The target is an inorganic diphosphatase from Alphaproteobacteria, with the sequence: MARSKLLLELEPYDKKSGALRVIIETPKGSRNKYDYDPDSDTFELAKVLPEGMNFPFDFGFVPSTLAPDGDPLDVLVLTDAPAVPGCTLKARPLGAIEARQKEKGSDWIRNDRLIALAERARVHDSARSLDDLGPHVLKDIKGFFINYNRLFDKQFECIKDVGPKRAARLIEDAQKLFRKKH

The starting design is a 63-residue minibinder, with the sequence: GERERRLAYESLRLVRRGLRRVPKGTEDYEMLEFLEEIVERKLREEDFTETDAAMIAYEAQFY

The two are predicted to dock like this:
């Protein structure tokens, strides 16, 4: 009997094209936050945001990675239209927002957000780094996560914006941590 | 194996071509240096794969 392959264990880069693979959990524009549940192999409604608050871009993860918080490495993907929960797509990293998060009564933990451009995007299709996105995109993303985390009794602090080289290192490190634990 | 080693050398050729084209001191140059480091390290560790070669080729096409 063939074994199923969980979305968490897919190759982080597409073997044919070499592009980064991202599994989308929560679509751009959604008030609903969906999380992948590997035990049931489904996407569950985890949180509902207040009226008027929506995810600014498609939000998902890179498979076969592990971040310090124990979850896969998070990615915001710039697309022209919302994806759907469970959609896989190919993307090119533009950089990351290095950040940390704190729950009440706990220590700070790194909680970085990769920023990537969907391979087939028409908007921003020439972007190669975060500097190519203009000042509003990153400001809006940062404001969203600060407010989002506060809503759920967490602090989110942006440390710095980093370019493609550092983003690639973050992915490499997350792959190493995943291989170590699995 | 021999195939993976050949792919690693081809990947180095692509990255090094980019390093000759891109001005030193730019973020593009630094990215190419990082890619070179990855290929060299994985070659030494006998850990370079076909997927690594695809990723390098994907990134190198922009330079």
């Amino acid at each position: 009997m063939a074994r199923s392959k969980l979305l968490l264990e897919l190759e982080p880069y597409d073997k044919k094209s070499g592009a980064l693979r991202v599994i989308i959990e929560t679509p751009k524009g959604s008030r609903n936050k969906y999380d992948y549940d590997p035990d049931s192999d489904t996407f569950e409604l985890a949180k509902v945001l207040p009226e008027g608050m929506n995810f600014p871009f498609d939000f998902g993860f890179v498979p076969s990675t592990l971040a310090p918080d124990g979850d896969p490495l998070d990615v915001l993907v710039l697309t022209d239209a919302p994806a759907v929960p469970g959609c896989t797509l190919k993307a090119r990293p533009l950089g990351a927002i290095e950040a940390r998060q704190k729950e009440k009564g706990s220590d700070w933990i790194r909680n970085d957000r990769l920023i990537a451009l969907a391979e087939r995007a028409r908007v921003h299709d020439s972007a190669r780094s975060l500097d190519d996105l203009g000042p509003h995109v990153l400001k809006d993303i940062k404001g969203f996560f600060i407010n989002y985390n506060r809503l759920f009794d967490k602090q989110f602090e942006c440390i710095k914006d980093v370019g493609p080289k550092r983003a690639a290192r973050l992915i490499e490190d997350a792959q190493k941590l995943f291989r170590k634990k699995h | 194996g021999e195939r993976e080693r050949r792919l690693a050398y081809e990947s180095l050729r692509l990255v090094r071509r980019g390093l000759r084209r891109v001005p030193k001191g730019t973020e593009d140059y630094e990215m190419l240096e990082f890619l070179e480091e990855i290929v060299e390290r994985k070659l030494r560790e006998e850990d370079f794969t076909e997927t690594d070669a695809a990723m390098i080729a994907y990134e190198a096409q922009f330079y």

The site combines a target helix bearing Lys165, Ala168, Arg169 and Glu172, a strand bearing Arg92 and Pro93, and loops that include Tyr13, Lys15 and Arg128. The binder's second helix lays Met31 and Phe34 against the target helix, while its Glu37 and Arg41 form salt bridges with target Arg169 and Glu172. Its third helix meets the loops and strand through Glu50, Thr51, Met55, Tyr58 and Phe62. All structures and outcomes described here are computed predictions, not laboratory measurements. Each design is made from, and compared with, the best one so far, called the baseline.

Predicted affinity for the target after Thr51→Ser + Phe62→Tyr is reduced. In the baseline, Thr51 rests on target Tyr13, while Phe62 lies against target Arg92 and Arg128 and makes a backbone hydrogen bond to the latter. Serine removes a methyl group and tyrosine adds a hydroxyl, making both contact positions more polar. The variant cannot be placed reliably on the target, however, so the cause is uncertain, and the starting design remains the baseline.

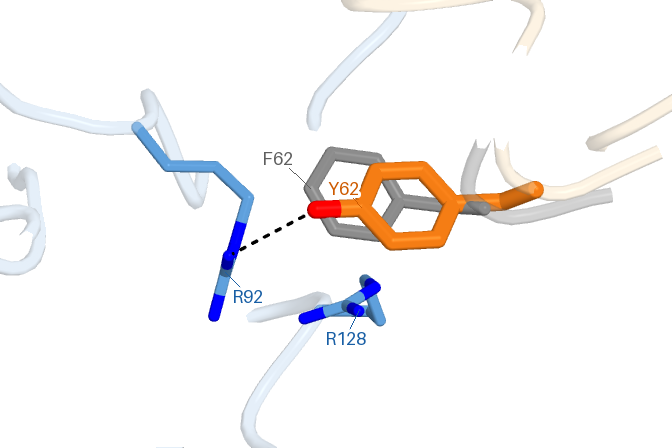
Phe62→Tyr beside target Arg92 and Arg128, with the old side chain in gray, the new one in orange and target residues in blue. The close-ups each come from a single predicted structure, whose polar contacts are dashed; the text goes by what most predictions agree on, which may be fewer bonds.

Modelled affinity after Met31→Phe + Phe34→Leu + Leu43→Lys stands below that of the baseline. Met31 and Phe34 share target Lys165 and Ala168, with Phe34 also reaching Arg169, whereas binder Leu43 has no stable partner on the target. Moving the aromatic ring by one helical turn may disturb this packing, but there is no dependable bound structure to show it.

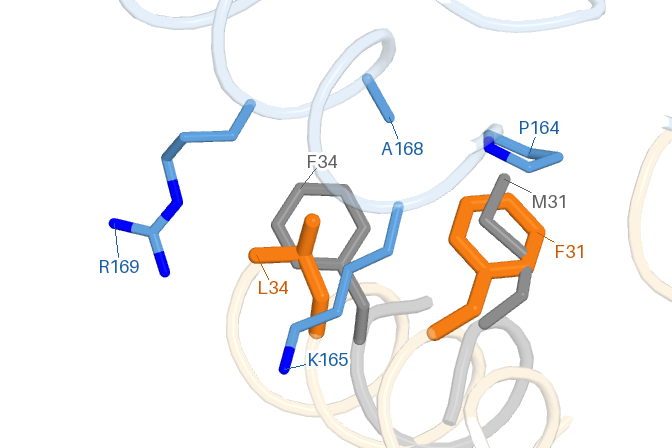
Met31→Phe and Phe34→Leu with target Pro164, Lys165, Ala168 and Arg169.

Glu27→Ala + Phe34→Asn seems to hurt predicted binding severely. Alanine removes a negative charge close to target Asp131, which in principle relieves repulsion, while asparagine puts a small polar amide where a ring covered target Lys165, Ala168 and Arg169. Loss of that nonpolar cover is the likelier cause, although the new contacts are unresolved and the mutations are not separated.

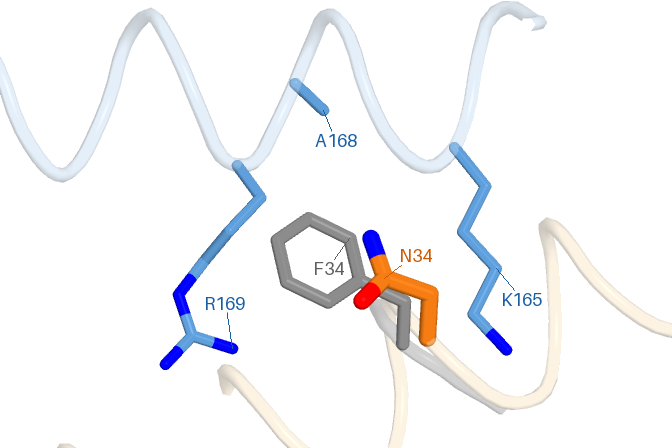
Phe34→Asn with target Lys165, Ala168 and Arg169.

Computed binding by the Ala54→Asn + Met55→Trp + Phe62→Tyr variant trails that of the baseline by a wide margin. Ala54 grazes the target loop from Asp14 to Gly18, and Met55 sits on target Tyr13. All three replacements are larger, and no convincing complex emerges. Crowding against the loop is a plausible reason.

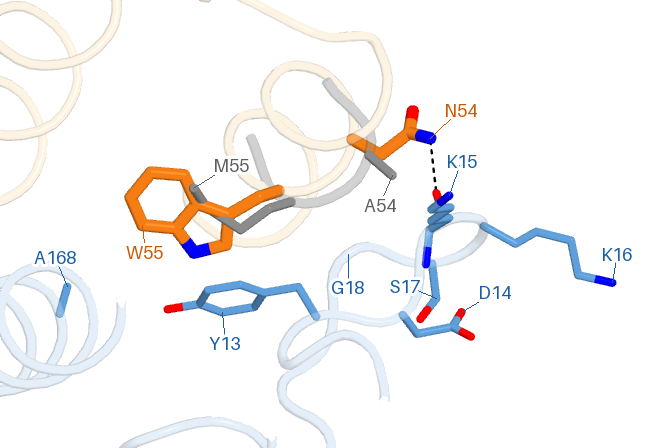
Ala54→Asn and Met55→Trp with target residues Tyr13 to Gly18 and Ala168.

The Thr51→Ile + Glu59→Trp variant is predicted to bind the target better and becomes the baseline. Ile51 keeps the contact with target Tyr13 and extends to Glu11 and Lys15. Where Glu59 only brushed target Arg92, Trp59 settles against Pro93 and Pro164 of the target, whose nonpolar rings suit a flat indole. Both mutations add packing, so neither can be credited alone.

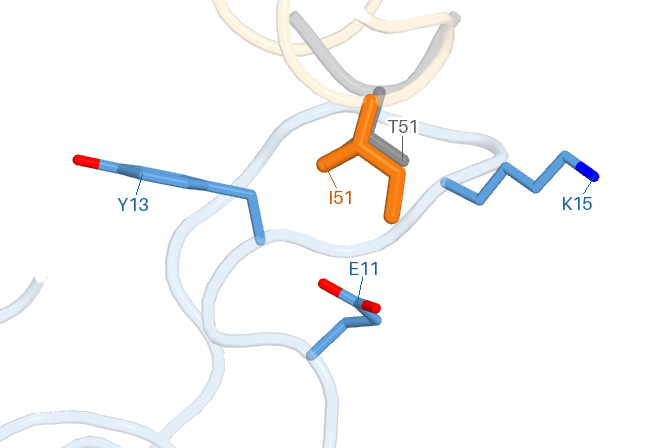
Thr51→Ile with target Glu11, Tyr13 and Lys15.

Ile51→Arg + Met55→Ile is predicted to be a major impairment. It alters two binder residues that lie on target Tyr13, and the variant has no well-defined binding mode. Arginine may bring its positive charge too near target Lys15, and the branched isoleucine may fit the tyrosine ring less well than flexible methionine does.

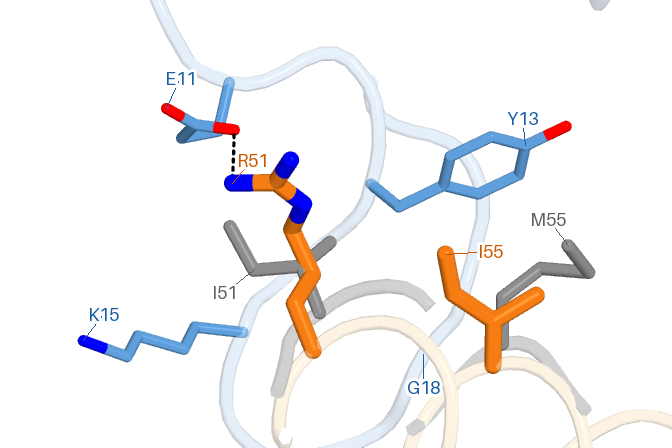
Ile51→Arg and Met55→Ile with target Glu11, Tyr13, Lys15 and Gly18.

Expected affinity after Glu30→Asp + Phe34→Trp + Ala54→Lys is sharply reduced. Glu30 has only a marginal contact with target Lys165, but Phe34 lies directly on the target helix and Ala54 skims the target loop containing Lys15. With no trustworthy placement of the variant, excess bulk at binder position 34 or 54, or repulsion between the lysines, can only be inferred.

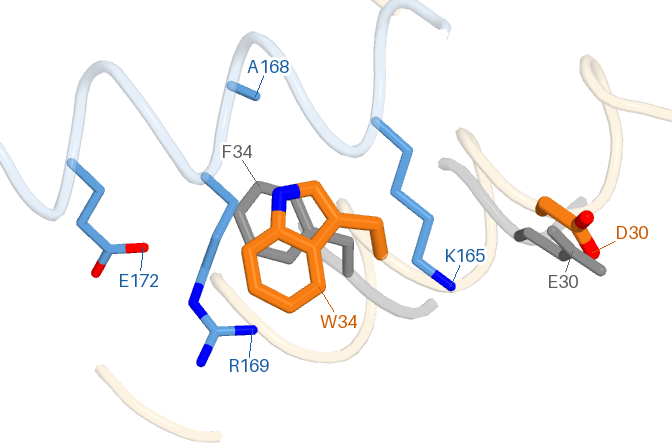
Glu30→Asp and Phe34→Trp with target Lys165, Ala168, Arg169 and Glu172.

Predicted affinity after Met31→Phe + Phe62→Tyr stands above that of the baseline, and both mutations are carried forward. Phe31 covers target Lys165 and Ala168 as methionine did, while Tyr62 gives up the packing on target Arg92 and only grazes Arg128. Elsewhere, binder Asp28 gains a salt bridge to target Lys165, Glu30 gains a backbone hydrogen bond to target Arg169, and Phe34 exchanges target Lys165 for Glu172. The bridge from Glu37 to target Arg169 is lost, as is the contact of Tyr58 with target Ser17. The gain may reflect this reseating of the binder, and both mutations have already appeared in losing combinations.

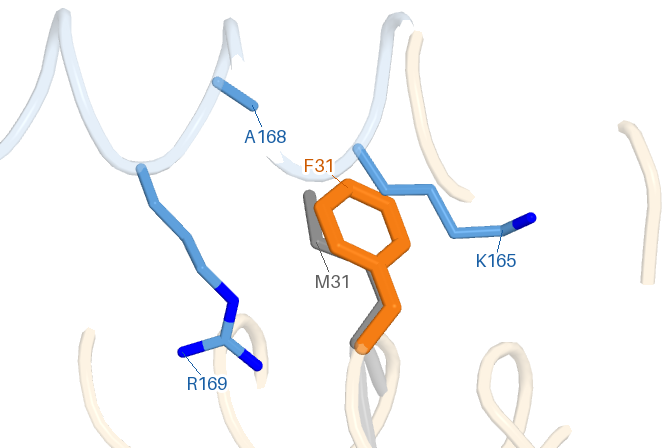
Met31→Phe with target Lys165, Ala168 and Arg169, the old binder being superimposed on the new pose.

Tyr29→Arg + Phe34→Leu appears to hurt modelled binding greatly. Tyr29 has no lasting contact with the target, whereas Phe34 now spans target Ala168, Arg169 and Glu172. Suspicion therefore falls on the smaller leucine, though the variant yields no reliable complex to inspect.

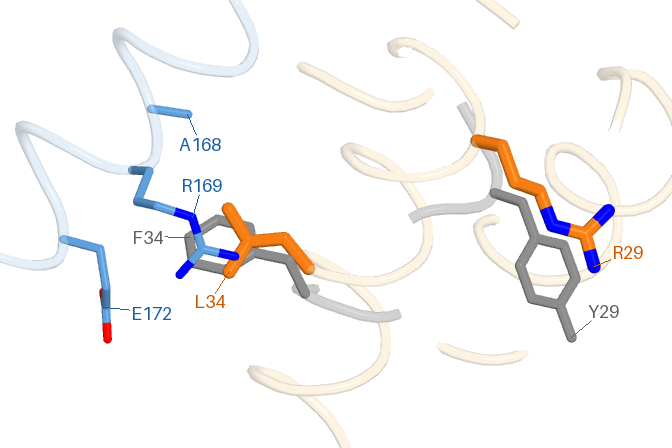
Tyr29→Arg and Phe34→Leu with target Ala168, Arg169 and Glu172.

Predicted binding with Phe34→Leu alone falls far behind that of the baseline. Leu34 contacts target Lys165 in place of Ala168, Arg169 and Glu172. The recently gained polar bonds of binder Asp28 and Glu30 disappear, and Phe31 moves from target Ala168 to Pro164. Glu37 regains target Arg169 and Tyr58 meets target Arg92, evidently without compensating. In this baseline, the ring at position 34 seems to hold the second helix in place.

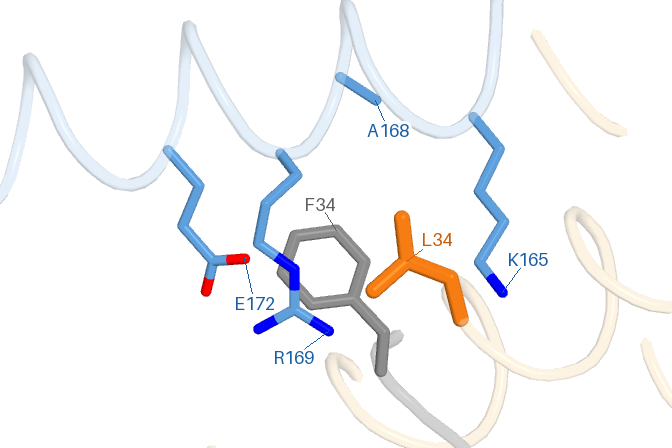
Phe34→Leu with target Lys165, Ala168, Arg169 and Glu172.

The Phe34→Leu + Leu43→Lys + Ile51→Thr variant is computed to bind much worse and is dropped. Besides removing the ring, it gives up the isoleucine lying on target Glu11, Tyr13 and Lys15, and adds a charge at a position without steady target contact. Its bound geometry is uncertain, but Phe34→Leu could account for the loss by itself.

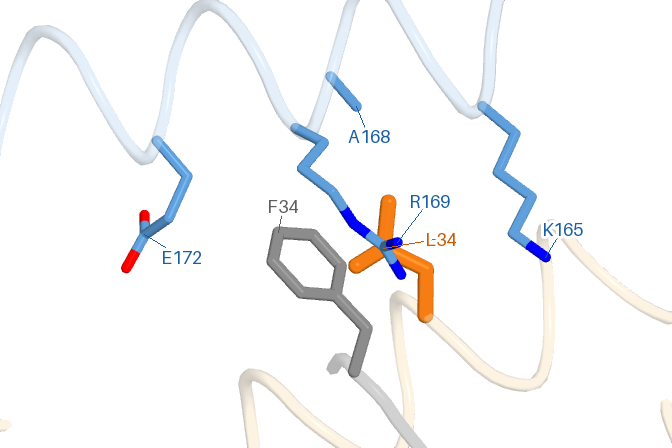
Phe34→Leu beside Lys165, Ala168, Arg169 and Glu172 of the target.

Phe34→Leu + Phe48→Met is a large predicted impairment. Phe48 lies in a binder loop and does not consistently touch the target. No credible complex results, and the simplest reading is that methionine there does nothing to replace the packing of Phe34 on the target helix.

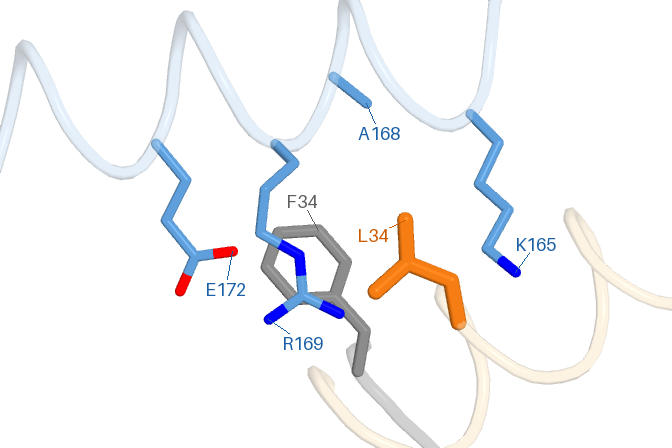
Target Lys165, Ala168, Arg169 and Glu172 around the binder's Phe34→Leu mutation.

Computed affinity for the target after Ala60→Leu is improved, and Leu60 joins the baseline. Neither residue at this third-helix position makes a steady contact with the target, so the contacts do not explain the gain. The larger side chain may improve packing within the binder, but that is conjecture.

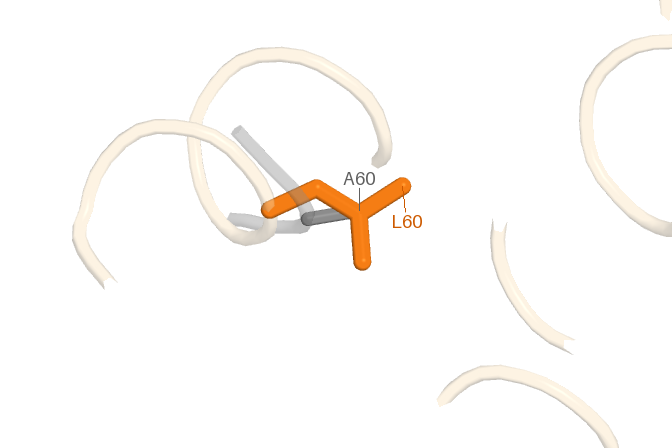
Ala60→Leu, with no target residue near enough to be drawn.

Modelled affinity after Glu27→Val + Glu30→Asp + Tyr62→Leu stands far below that of the baseline. Val27 scarcely reaches target Lys165, against which the glutamate rested, while Asp30 preserves the backbone hydrogen bond to target Arg169. Tyr62 lies against both Arg92 and Arg128 of the target in the present baseline, but Leu62 retains only Arg92. Losing an acid beside a lysine and losing a ring beside arginines may both contribute.

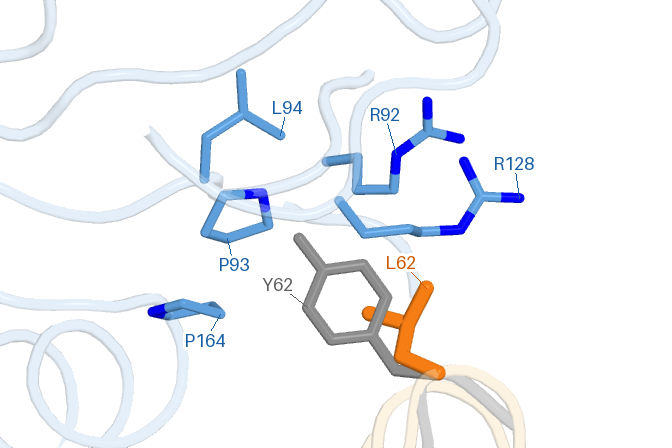
Tyr62→Leu with target Arg92, Pro93, Leu94, Arg128 and Pro164.

On the present baseline, Phe34→Leu + Leu43→Lys + Ile51→Thr seems to help predicted binding, and all three mutations are retained. Leu34 now keeps the ring's contacts with target Ala168, Arg169 and Glu172. Thr51 holds target Tyr13 and Lys15 but not Glu11, and Lys43 has no steady partner. Binder Glu37 recovers its salt bridge to target Arg169 as Glu30 loses its hydrogen bond there, and Trp59 gains a hydrogen bond to target Tyr13 and packing on Ile171. Like-charge encounters of binder Arg41 and Lys42 with target Lys176 and Arg179, respectively, also disappear. The earlier design with these same mutations differs only in lacking Leu60, which suggests that this residue lets the binder seat itself in a way that accommodates them.

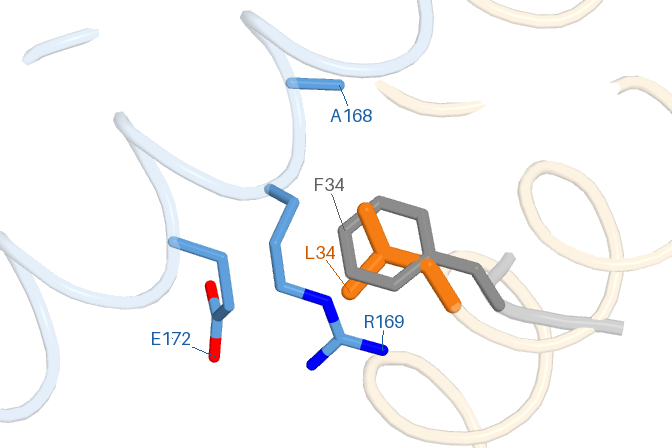
Phe34→Leu with target Ala168, Arg169 and Glu172.

Predicted binding by the Tyr29→Arg variant resembles that of the baseline, which is left unchanged. Neither side chain engages the target steadily, consistent with a tolerant position on the second helix and with Phe34→Leu having caused the earlier loss when the two were paired.

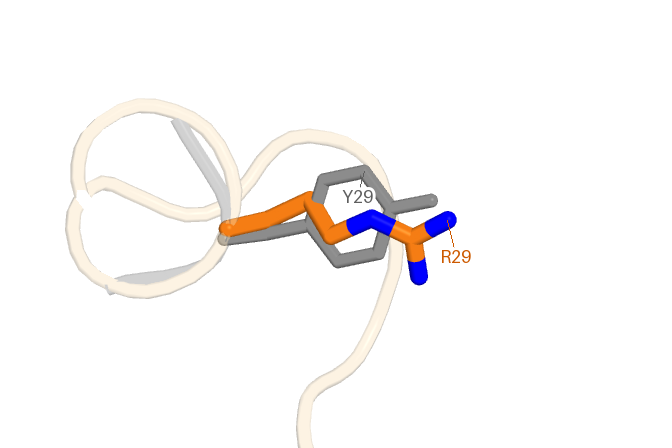
Tyr29→Arg, with no target residue close enough to appear.

The best design overall carries Met31→Phe + Phe34→Leu + Leu43→Lys + Glu59→Trp + Ala60→Leu + Phe62→Tyr, with position 51 back at threonine. It is predicted to bind far better than the starting design, through a confidently modelled interface.

Its sequence is: GERERRLAYESLRLVRRGLRRVPKGTEDYEFLELLEEIVERKKREEDFTETDAAMIAYWLQYY

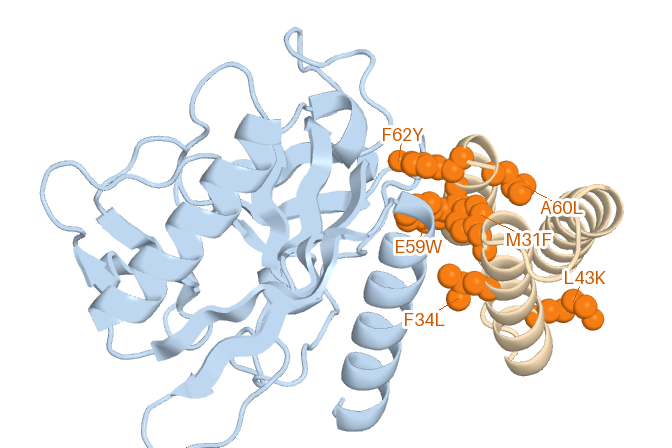
The final complex, with the target in pale blue, the binder in pale orange and side chains that differ from the start as orange spheres.

Against this target, the predictions favor nonpolar side chains around target Ala168, bordered by complementary charges. Binder Phe31 and Leu34 supply the packing, with Ile38 resting on target Glu172. Binder Glu27 and Asp28 attend target Lys165, while Glu37 and Arg41 pair with target Arg169 and Glu172. Leucine at position 34 is favored only in the design that also has Leu60, Lys43 and Thr51, and phenylalanine is the safer choice without Leu60.

On the third helix, the favored arrangement places binder Glu50, Thr51 and Met55 against the target loop bearing Tyr13 and Lys15, followed by a group of aromatic residues that both pack and form hydrogen bonds. Tyr58 covers target Gly18 and Ala19 and bonds to Glu119. Trp59 lies against target Pro93, Ala168 and Ile171 and bonds to Tyr13. Tyr62 rests on target Pro164 and bonds to the backbone of Pro93. Leucine is preferred to alanine at binder position 60 despite making no steady target contact.

The predictions disfavor designs with asparagine or tryptophan at binder position 34, asparagine or lysine in place of the small Ala54, serine or arginine at 51, tryptophan or isoleucine at 55, or valine at 27 with leucine at 62. These cautions all come from combined mutations, and as Leu34 shows, a residue that is costly in one background can be accommodated in another.